# Fitting an antibody to a GIY-YIG domain

This site asks a binder to handle several kinds of chemistry at once. A strand presents tyrosines, lysines and backbone polar groups, while the neighbouring helix mixes acidic side chains with leucines. The target is a GIY-YIG domain-containing protein, and the binder is an antibody Fv.

Target: MIYTYIIYSKALDKYYIGSCQDVEKRLQDHLNSRSNYTKVAKDWKLKYYETFPTRSEACKRELQIKKMKSRKYIETLIETKG

Starting design: VH: QVQLQQSRAELARPGASVKMSCKASGYTGTSLEIQWVKQRPGQALEWIGYIFLSSGSTKNNQKFKDKATLTADKSSSTAYMQLSSLTSDDSAVYYCARIGGSRDYWGQGTTLTVSS VL: DIVLTQSPAILSVTPGDSVSLSCRASQSFIELMHWYQQRSHESPRLLITYASDLVSGIPSRFSGNGSGTDFTLNINSVETEDFGMYFCQQDSSDAITFGGGTKLEIK

Predicted complex (target, then binder):
Amino acid sequence: MIYTYIIYSKALDKYYIGSCQDVEKRLQDHLNSRSNYTKVAKDWKLKYYETFPTRSEACKRELQIKKMKSRKYIETLIETKG
Amino acid sequence: QVQLQQSRAELARPGASVKMSCKASGYTGTSLEIQWVKQRPGQALEWIGYIFLSSGSTKNNQKFKDKATLTADKSSSTAYMQLSSLTSDDSAVYYCARIGGSRDYWGQGTTLTVSS
Amino acid sequence: DIVLTQSPAILSVTPGDSVSLSCRASQSFIELMHWYQQRSHESPRLLITYASDLVSGIPSRFSGNGSGTDFTLNINSVETEDFGMYFCQQDSSDAITFGGGTKLEIK
């Protein structure tokens, strides 16, 4: 099972989208400032995820969400049931 | 929004098999994993396994590997669970659900009664 | 296997009391812990996701906190509609585990 996820920093007022096999380990990396984009904040909070049987599908979804370039779209995903 | 409609209550005899369904609607083109959960009267929820509707990929709880068979019909967006070699311990409500940290969607449950 | 241990098994209270329900995990989690309410003869309902995030439409008297192995569901000023079963659930692996539940009942 592969995850496409969205995290939020209140300090930055920014969302970050990623994909991984182990979302708990990946979140730990973000909180410990081990990722280039997210290392500027330490208050990342998981807000949303979807699951896929393959990494290819999860990465495609990640890129699709990023390509929307829409905060409203991200917030709709978080607030709705998918 | 996602809706999960389960098949009607089942009455079966020991040793028989039953196949119940879970039809998904209202989802928009993303992969949907359907979780199956057992609950005996007054008891906790037990995870049976999941199936991806898009690919038919499954994972079963080891406890249920010989009891429950998960299948899917992609064209009808329907997941199925077959329970085999029924005993009275299989008498329970069975839920299909989209479980996860973002949102949950639960079917209404299918009650299975196994009696001699 | 990951084990979730809920305590107490039964919690008897008067409406208006504030209560805390415990869930302890055999493995440490950051926040992939979730809380469900189940009233008699109903499907479970998600209350709290990611340990502390209140689900849209759930009354603000519910809250969650914790990390690591210790997680708590709080109900501030219990109402009569709150009586029923409460379950914790984890999904940090691709296997789901539920706690044994806490029954919240009227004293």
């Amino acid at each position: 099972m592969i995850y496409t996820y969205i995290i939020y920093s209140k300090a930055l007022d920014k969302y970050y989208i990623g994909s991984c096999q182990d979302v708990e380990k990946r979140l730990q990396d973000h909180l410990n400032s081990r990722s280039n984009y997210t290392k500027v904040a330490k208050d990342w909070k998981l807000k949303y995820y979807e699951t896929f049987p393959t990494r290819s599908e999860a990465c495609k979804r990640e890129l699709q969400i990023k390509k929307m370039k829409s905060r409203k779209y991200i917030e709709t995903l978080i607030e709705t049931k998918g | 929004q996602v809706q999960l409609q389960q098949s009607r209550a089942e009455l079966a005899r020991p040793g028989a098999s039953v196949k119940m369904s879970c039809k998904a609607s209202g989802y928009t083109g993303t992969s949907l994993e359907i979780q199956w959960v057992k609950q005996r009267p007054g008891q906790a929820l037990e995870w049976i396994g999941y199936i991806f509707l898009s690919s038919g990929s499954t994972k079963n709880n080891q406890k249920f590997k010989d009891k429950a068979t998960l299948t899917a019909d992609k064209s009808s967006s329907t997941a199925y669970m077959q329970l085999s070699s029924l005993t009275s311990d299989d008498s329970a409500v069975y839920y299909c659900a989209r479980i996860g940290g973002s949102r949950d969607y639960w079917g209404q449950g299918t009650t299975l009664t196994v009696s001699s | 296997d990951i084990v979730l241990t809920q305590s107490p098994a039964i919690l008897s209270v008067t409406p208006g009391d504030s209560v805390s329900l415990s869930c302890r995990a055999s493995q440490s989690f950051i926040e992939l812990m979730h809380w469900y309410q189940q009233r008699s003869h109903e499907s479970p309902r998600l209350l709290i996701t990611y340990a502390s995030d209140l689900v849209s439409g759930i009354p603000s008297r519910f809250s969650g906190n914790g990390s690591g192995t210790d997680f708590t569901l709080n109900i501030n000023s219990v109402e009569t509609e709150d009586f029923g079963m409460y379950f914790c659930q984890q999904d940090s692996s691709d296997a789901i585990t539920f706690g044994g539940g806490t029954k919240l009942e009227i004293k």

All structures here are modelled, and every effect on binding comes from calculation rather than experiment. Numbering is sequential along each chain. Binder residues are labelled heavy-chain or light-chain, and the others belong to the target. Each trial is compared with the template, the best design up to that point.

## The helix and the strand beside it

Trial 1 combines heavy-chain Gly100 to Ala with light-chain Leu32 to Val, and computed binding goes down sharply. In the template, the leucine lies against Val23, Glu24 and Leu46, and the glycine grazes Tyr49. The variant cannot be placed reliably, so shortened packing and crowding near Tyr49 are only possible explanations.

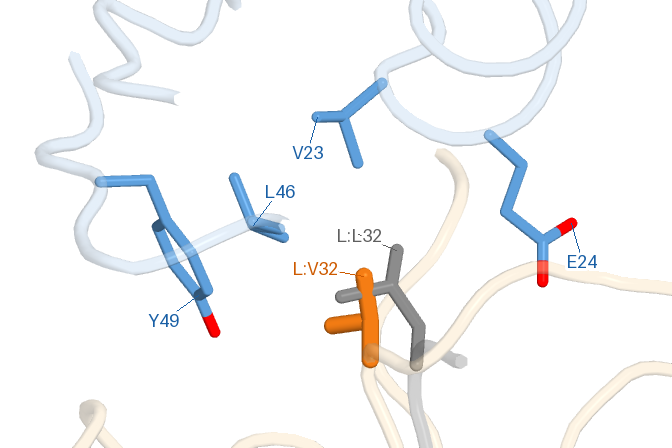
Light-chain Leu32 to Val beside Val23, Glu24, Leu46 and Tyr49, with the old side chain gray, the new one orange and target residues blue. Throughout, dashed lines are the polar contacts of just the one model drawn; the text goes by what most predictions agree on, which may be fewer bonds.

Trial 2 takes light-chain Leu32 to Tyr and light-chain Tyr50 to Arg, for a large predicted loss. Again no dependable pose emerges. The original tyrosine covers Leu46, Lys47 and Tyr49 and hydrogen-bonds to Lys45 through its backbone. Arginine may suit this lysine-rich strand poorly, and a ring may not fit the leucine's space.

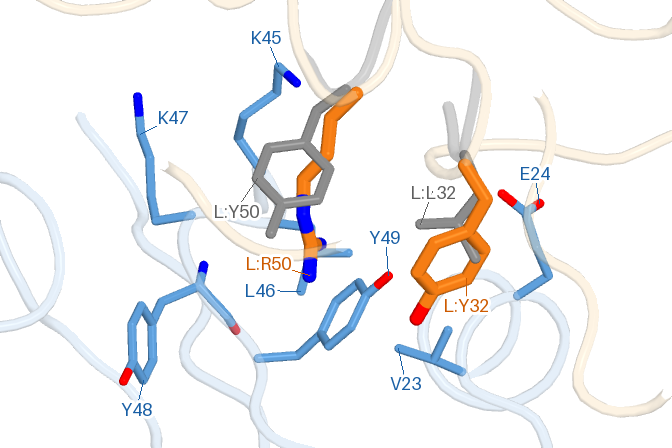
Light-chain Leu32 to Tyr and Tyr50 to Arg, overlaid on the earlier pose near Val23, Glu24 and Lys45 through Tyr49.

With heavy-chain Ser102 to Pro and light-chain Glu31 to Gly, trial 3 leaves predicted affinity essentially unchanged. Proline trades a hydrogen bond to the Tyr49 backbone for packing on Tyr48. Glycine gives up the Lys45 salt bridge and the Leu27 and Leu46 contacts but keeps the backbone bond to Glu24. Light-chain Ser52 now bonds to Lys45, perhaps compensating. The template stands.

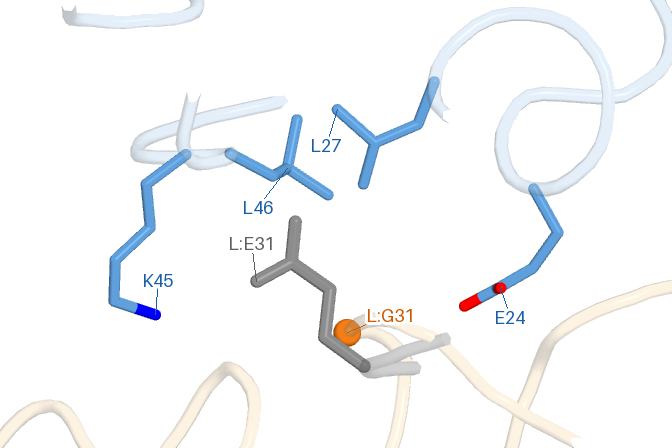
Light-chain Glu31 to Gly, with Glu24, Leu27, Lys45 and Leu46.

## Light-chain CDR3 and the Phe52 patch

Trial 4 introduces heavy-chain Ser31 to Ala and light-chain Ser92 to Arg, and the modelled interaction gets stronger. Alanine extends the serine's contact with Phe52 to Pro53, a nonpolar surface suited to a methyl group. Arginine packs against Glu24, placing positive charge by acidic residues the serine only skimmed. Either could be responsible, and both enter the template.

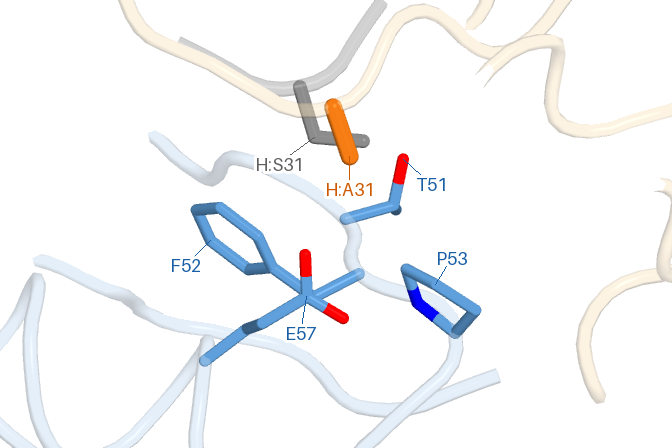
Heavy-chain Ser31 to Ala near Thr51, Phe52, Pro53 and Glu57.

In trial 5, light-chain Asp91 to Arg and light-chain Ser93 to Gly bring a predicted gain. The aspartate packed against and hydrogen-bonded to Tyr49. The longer arginine does the same while also reaching Met1 and bonding to Tyr3. Glycine makes a backbone bond to Tyr3, which the serine hardly met. The pair plausibly engages both tyrosines more fully, and is carried forward.

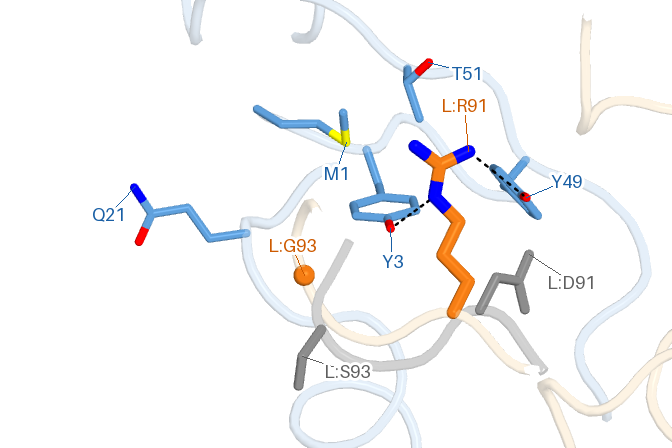
Light-chain Asp91 to Arg and Ser93 to Gly, with Met1, Tyr3, Tyr49 and Thr51.

Trial 6 pairs heavy-chain Phe52 to Glu with heavy-chain Ser102 to Thr, and predicted binding is much weaker. The phenylalanine had rested on Met1, Thr51, Phe52 and Pro53, and the serine on Tyr48, Ile78 and Glu79. A carboxylate on that largely nonpolar first patch is a likely cost, though the variant's pose is too uncertain to confirm it.

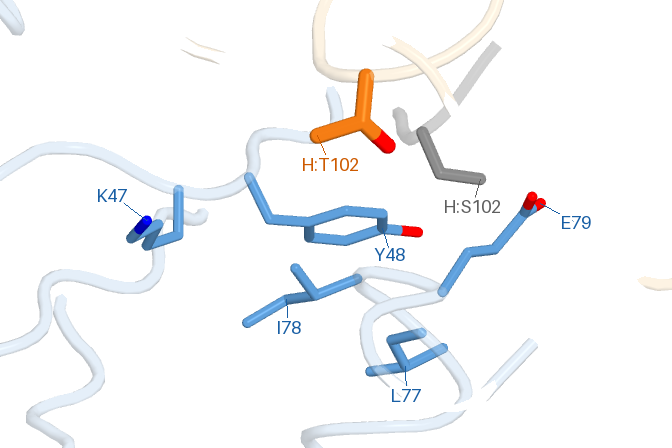
Heavy-chain Ser102 to Thr, overlaid on the earlier pose near Tyr48, Leu77, Ile78 and Glu79.

Trial 7, light-chain Ile30 to Tyr with light-chain Gly93 to Arg, makes no appreciable difference to computed binding and is not kept. Tyrosine covers Leu27, Gln28 and Leu31 as isoleucine did, but replaces a backbone bond to Glu24 with packing. Arginine preserves the bond to Tyr3, so that backbone contact does not require glycine.

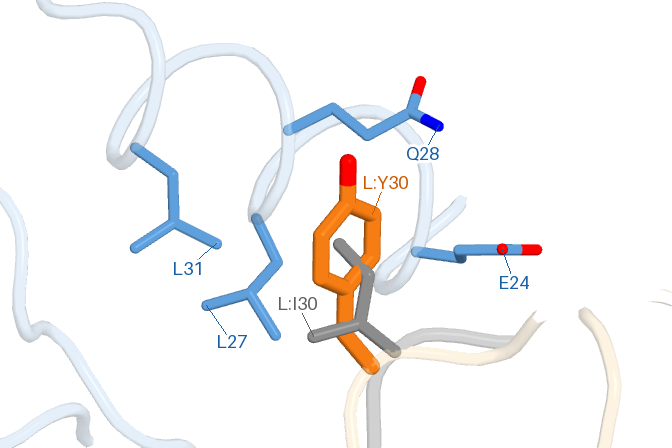
Light-chain Ile30 to Tyr against Glu24, Leu27, Gln28 and Leu31.

## Heavy-chain CDR2 and the target's N terminus

Predicted affinity is lower in trial 8, which takes heavy-chain Tyr50 to Met and heavy-chain Ser54 to Arg. Methionine still touches Met1, but arginine finds no stable partner where serine brushed Pro53 and Glu57. Heavy-chain Glu33 also leaves Met1, and light-chain Arg91 loses its Tyr3 bond. The rigid ring may have helped organize this corner.

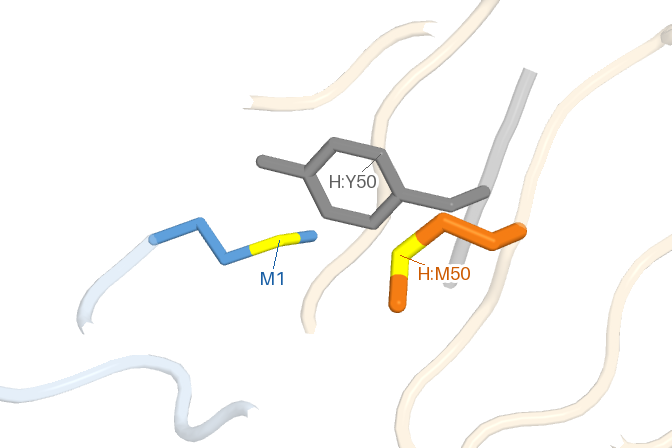
Heavy-chain Tyr50 to Met beside Met1.

Trial 9 tries heavy-chain Phe52 to Tyr and heavy-chain Gly101 to Ala, and the modelled interaction gets weaker. Tyrosine adds hydrogen bonds to Thr51 and the Phe52 backbone but loses Met1. Alanine packs on Tyr48, Tyr49 and Gly82, and its backbone pairs with Gly82 instead of Tyr49. The new bonds apparently do not repay what is lost.

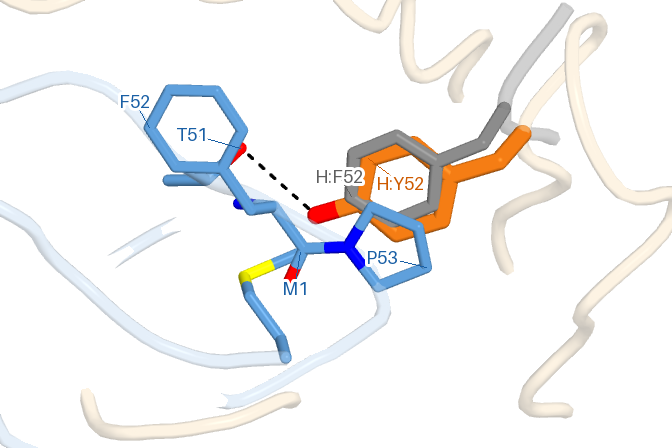
Heavy-chain Phe52 to Tyr, with Met1, Thr51, Phe52 and Pro53.

## Around Tyr49 and the target's C terminus

Trial 10 combines heavy-chain Ile99 to Gln with light-chain Glu31 to Gly, and computed binding goes up. Glutamine, like isoleucine, scarcely reaches Tyr49, but neighbouring heavy-chain Gly100 now bonds to it through the backbone. The new glycine surrenders the Lys45 salt bridge and makes a backbone bond to Glu24. The same glycine appeared in neutral trial 3, so the gain may depend on its partner or the changed template. Both substitutions are kept.

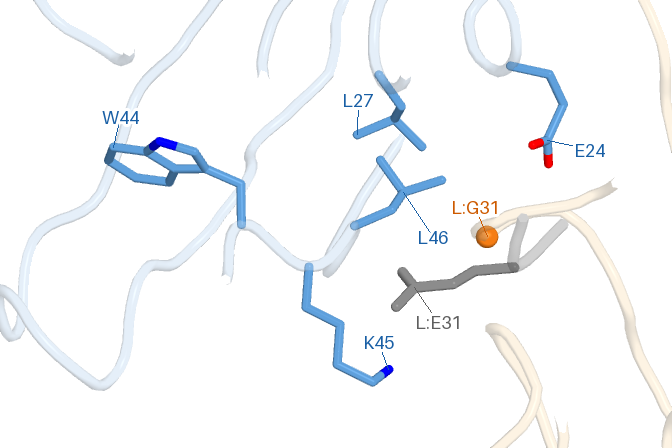
Light-chain Glu31 to Gly, with Glu24, Leu27, Trp44, Lys45 and Leu46.

In trial 11, heavy-chain Asp104 to Tyr and light-chain Arg91 to Lys leave predicted binding about level. Lysine packs on Met1 and Tyr3 but lacks arginine's bonds to the tyrosines. The new tyrosine packs on Thr80 and pairs its backbone with Lys81, which aspartate only grazed. Gains and losses may cancel, and the template is unchanged.

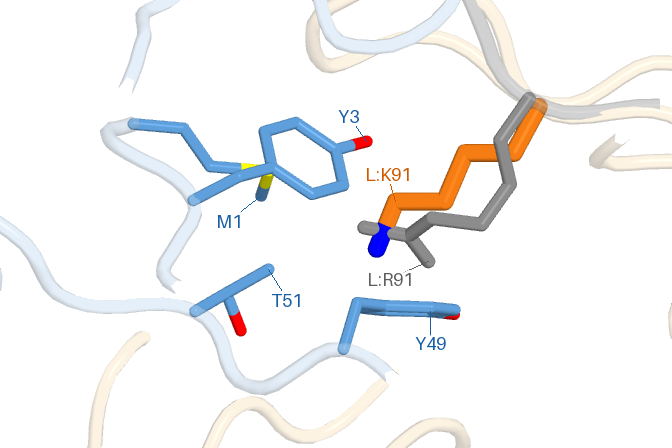
Light-chain Arg91 to Lys, with Met1, Tyr3, Tyr49 and Thr51.

Trial 12, heavy-chain Ser102 to Thr with light-chain Arg91 to Tyr, gives a predicted loss. Serine's bond to the Leu77 backbone gives way to backbone pairing with Lys81. The tyrosine makes only glancing contact with Tyr3, Glu24 and Tyr49, suggesting that a long, flexible, basic side chain fits here better than a ring.

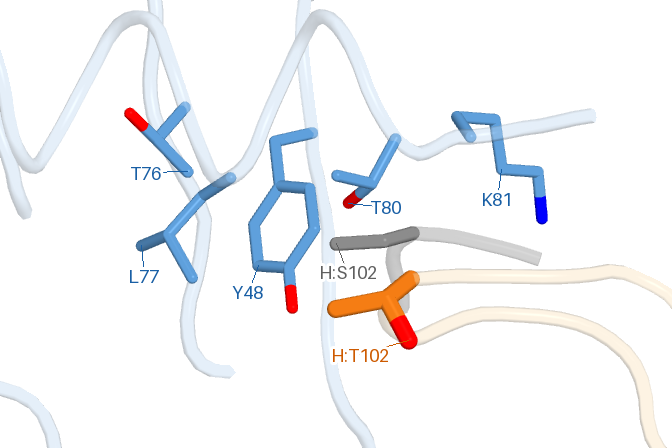
Heavy-chain Ser102 to Thr near Tyr48, Thr76, Leu77, Thr80 and Lys81.

Heavy-chain Arg103 to Pro and light-chain Tyr50 to Arg make up trial 13, where predicted affinity is far lower. Proline loses a marginal contact with Lys81 and Gly82. The new arginine bonds to the Leu46 and Lys47 backbone but abandons Tyr48 and Tyr49. Light-chain Asp53 loses its Lys47 salt bridge, and heavy-chain Gly101 its Tyr49 pairing. Either substitution could have unsettled this strand interface.

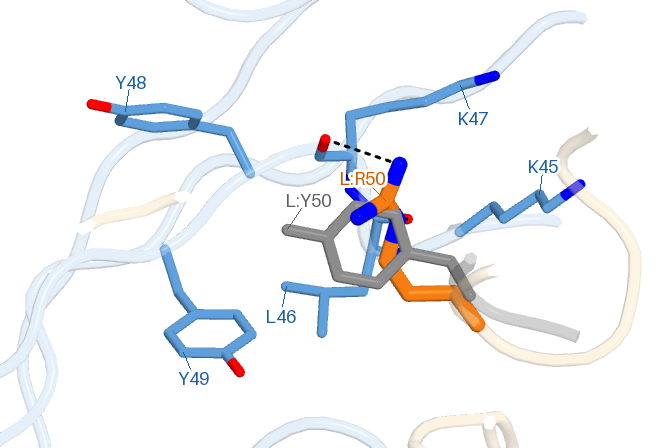
Light-chain Tyr50 to Arg along Lys45 through Tyr49.

Trial 14 takes heavy-chain Gly100 to Arg and light-chain Asp94 to Leu, and the modelled interaction gets much weaker. Glycine's backbone bond to Tyr49 disappears, with no lasting arginine contact to replace it. Leucine, though hydrophobic, touches Met1 less than aspartate did. Together with trial 1, this hints that the heavy-chain position tolerates side chains poorly.

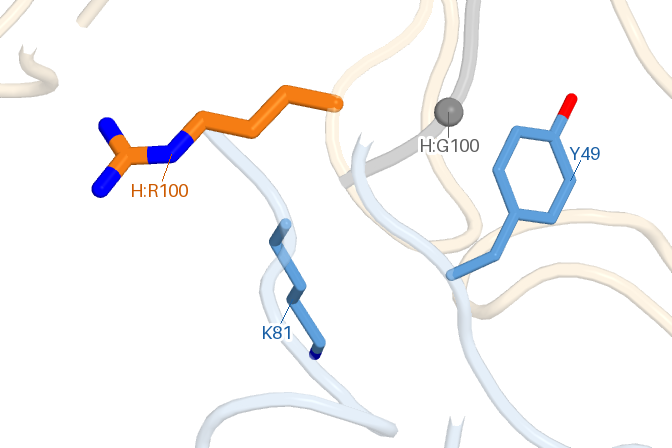
Heavy-chain Gly100 to Arg near Tyr49 and Lys81.

In trial 15, heavy-chain Asp104 to Glu and light-chain Tyr50 to Glu send computed binding steeply down. The heavy-chain glutamate loses even the aspartate's faint Lys81 contact. The light-chain glutamate forms a salt bridge with Lys81 and retains Lys45 and Leu46, but no longer covers Lys47 through Tyr49. Since both charges fare badly here, the missing ring seems a better explanation than electrostatics.

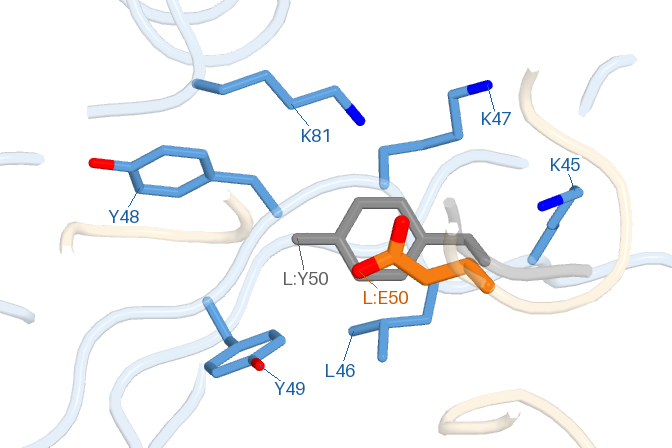
Light-chain Tyr50 to Glu, with Lys45 through Tyr49 and Lys81.

Trial 16 pairs heavy-chain Gly101 to Pro with heavy-chain Arg103 to Leu, at a large predicted loss. Proline packs on Tyr48 and still bonds to Tyr49, but the backbone-to-backbone pairing goes, as does the bond from heavy-chain Gly100. Leucine makes no sustained contact where arginine skimmed Lys81 and Gly82. As with alanine in trial 9, replacing this glycine may distort the loop.

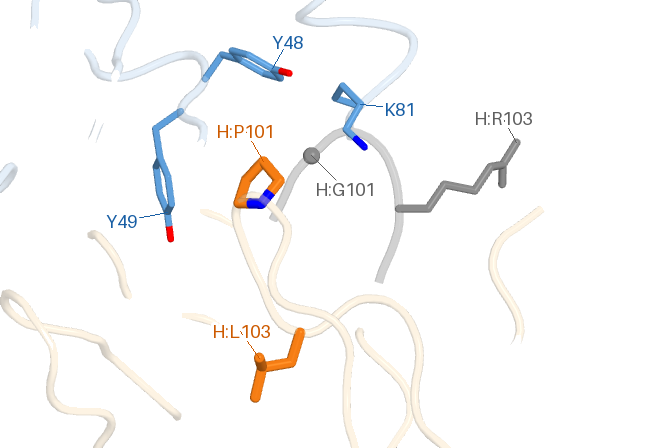
Heavy-chain Gly101 to Pro and Arg103 to Leu near Tyr48, Tyr49 and Lys81, with the old binder overlaid on the new pose.

## What the target asks of a binder

The best design comes from trial 10, with a confidently modelled interface and much stronger predicted binding than the start. It carries heavy-chain Ala31 and Gln99, and light-chain Gly31, Arg91, Arg92 and Gly93.

Final design: VH: QVQLQQSRAELARPGASVKMSCKASGYTGTALEIQWVKQRPGQALEWIGYIFLSSGSTKNNQKFKDKATLTADKSSSTAYMQLSSLTSDDSAVYYCARQGGSRDYWGQGTTLTVSS VL: DIVLTQSPAILSVTPGDSVSLSCRASQSFIGLMHWYQQRSHESPRLLITYASDLVSGIPSRFSGNGSGTDFTLNINSVETEDFGMYFCQQRRGDAITFGGGTKLEIK

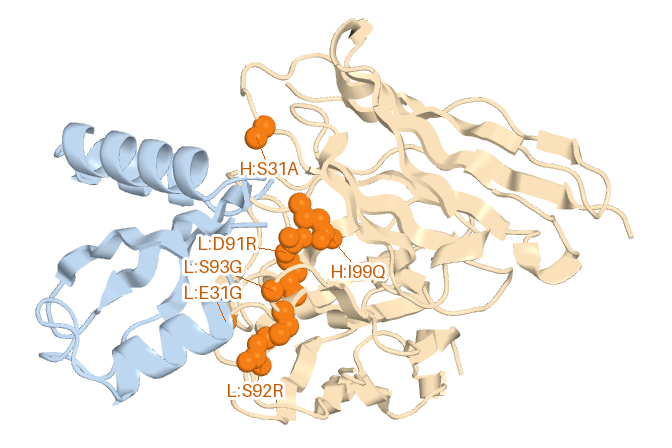
The final complex, with the target pale blue, the binder pale orange and side chains that differ from the start as orange spheres.

Substitutions came in pairs, so individual preferences remain inferences. The predictions favor an interface centred on Tyr49, with light-chain Tyr50 lying along the strand, heavy-chain Gly100 and Gly101 offering their backbone, and a long basic side chain at light-chain 91 reaching toward Tyr3. Heavy-chain Phe52 and Tyr50 supply aromatic packing around Met1, and heavy-chain Ala31 sits against Phe52.

On the helix side, they favor light-chain Leu32 and a large hydrophobic residue at light-chain 30. Charge is accommodated where light-chain Arg92 meets Asp22 and light-chain Asp53 meets Lys45 and Lys47, while the salt bridge from light-chain 31 appears dispensable.

The predictions argue against swapping the interface aromatics for charged residues, adding side chains to the heavy-chain CDR3 glycines, or accepting a new polar contact at the cost of packing and backbone bonds around Tyr49.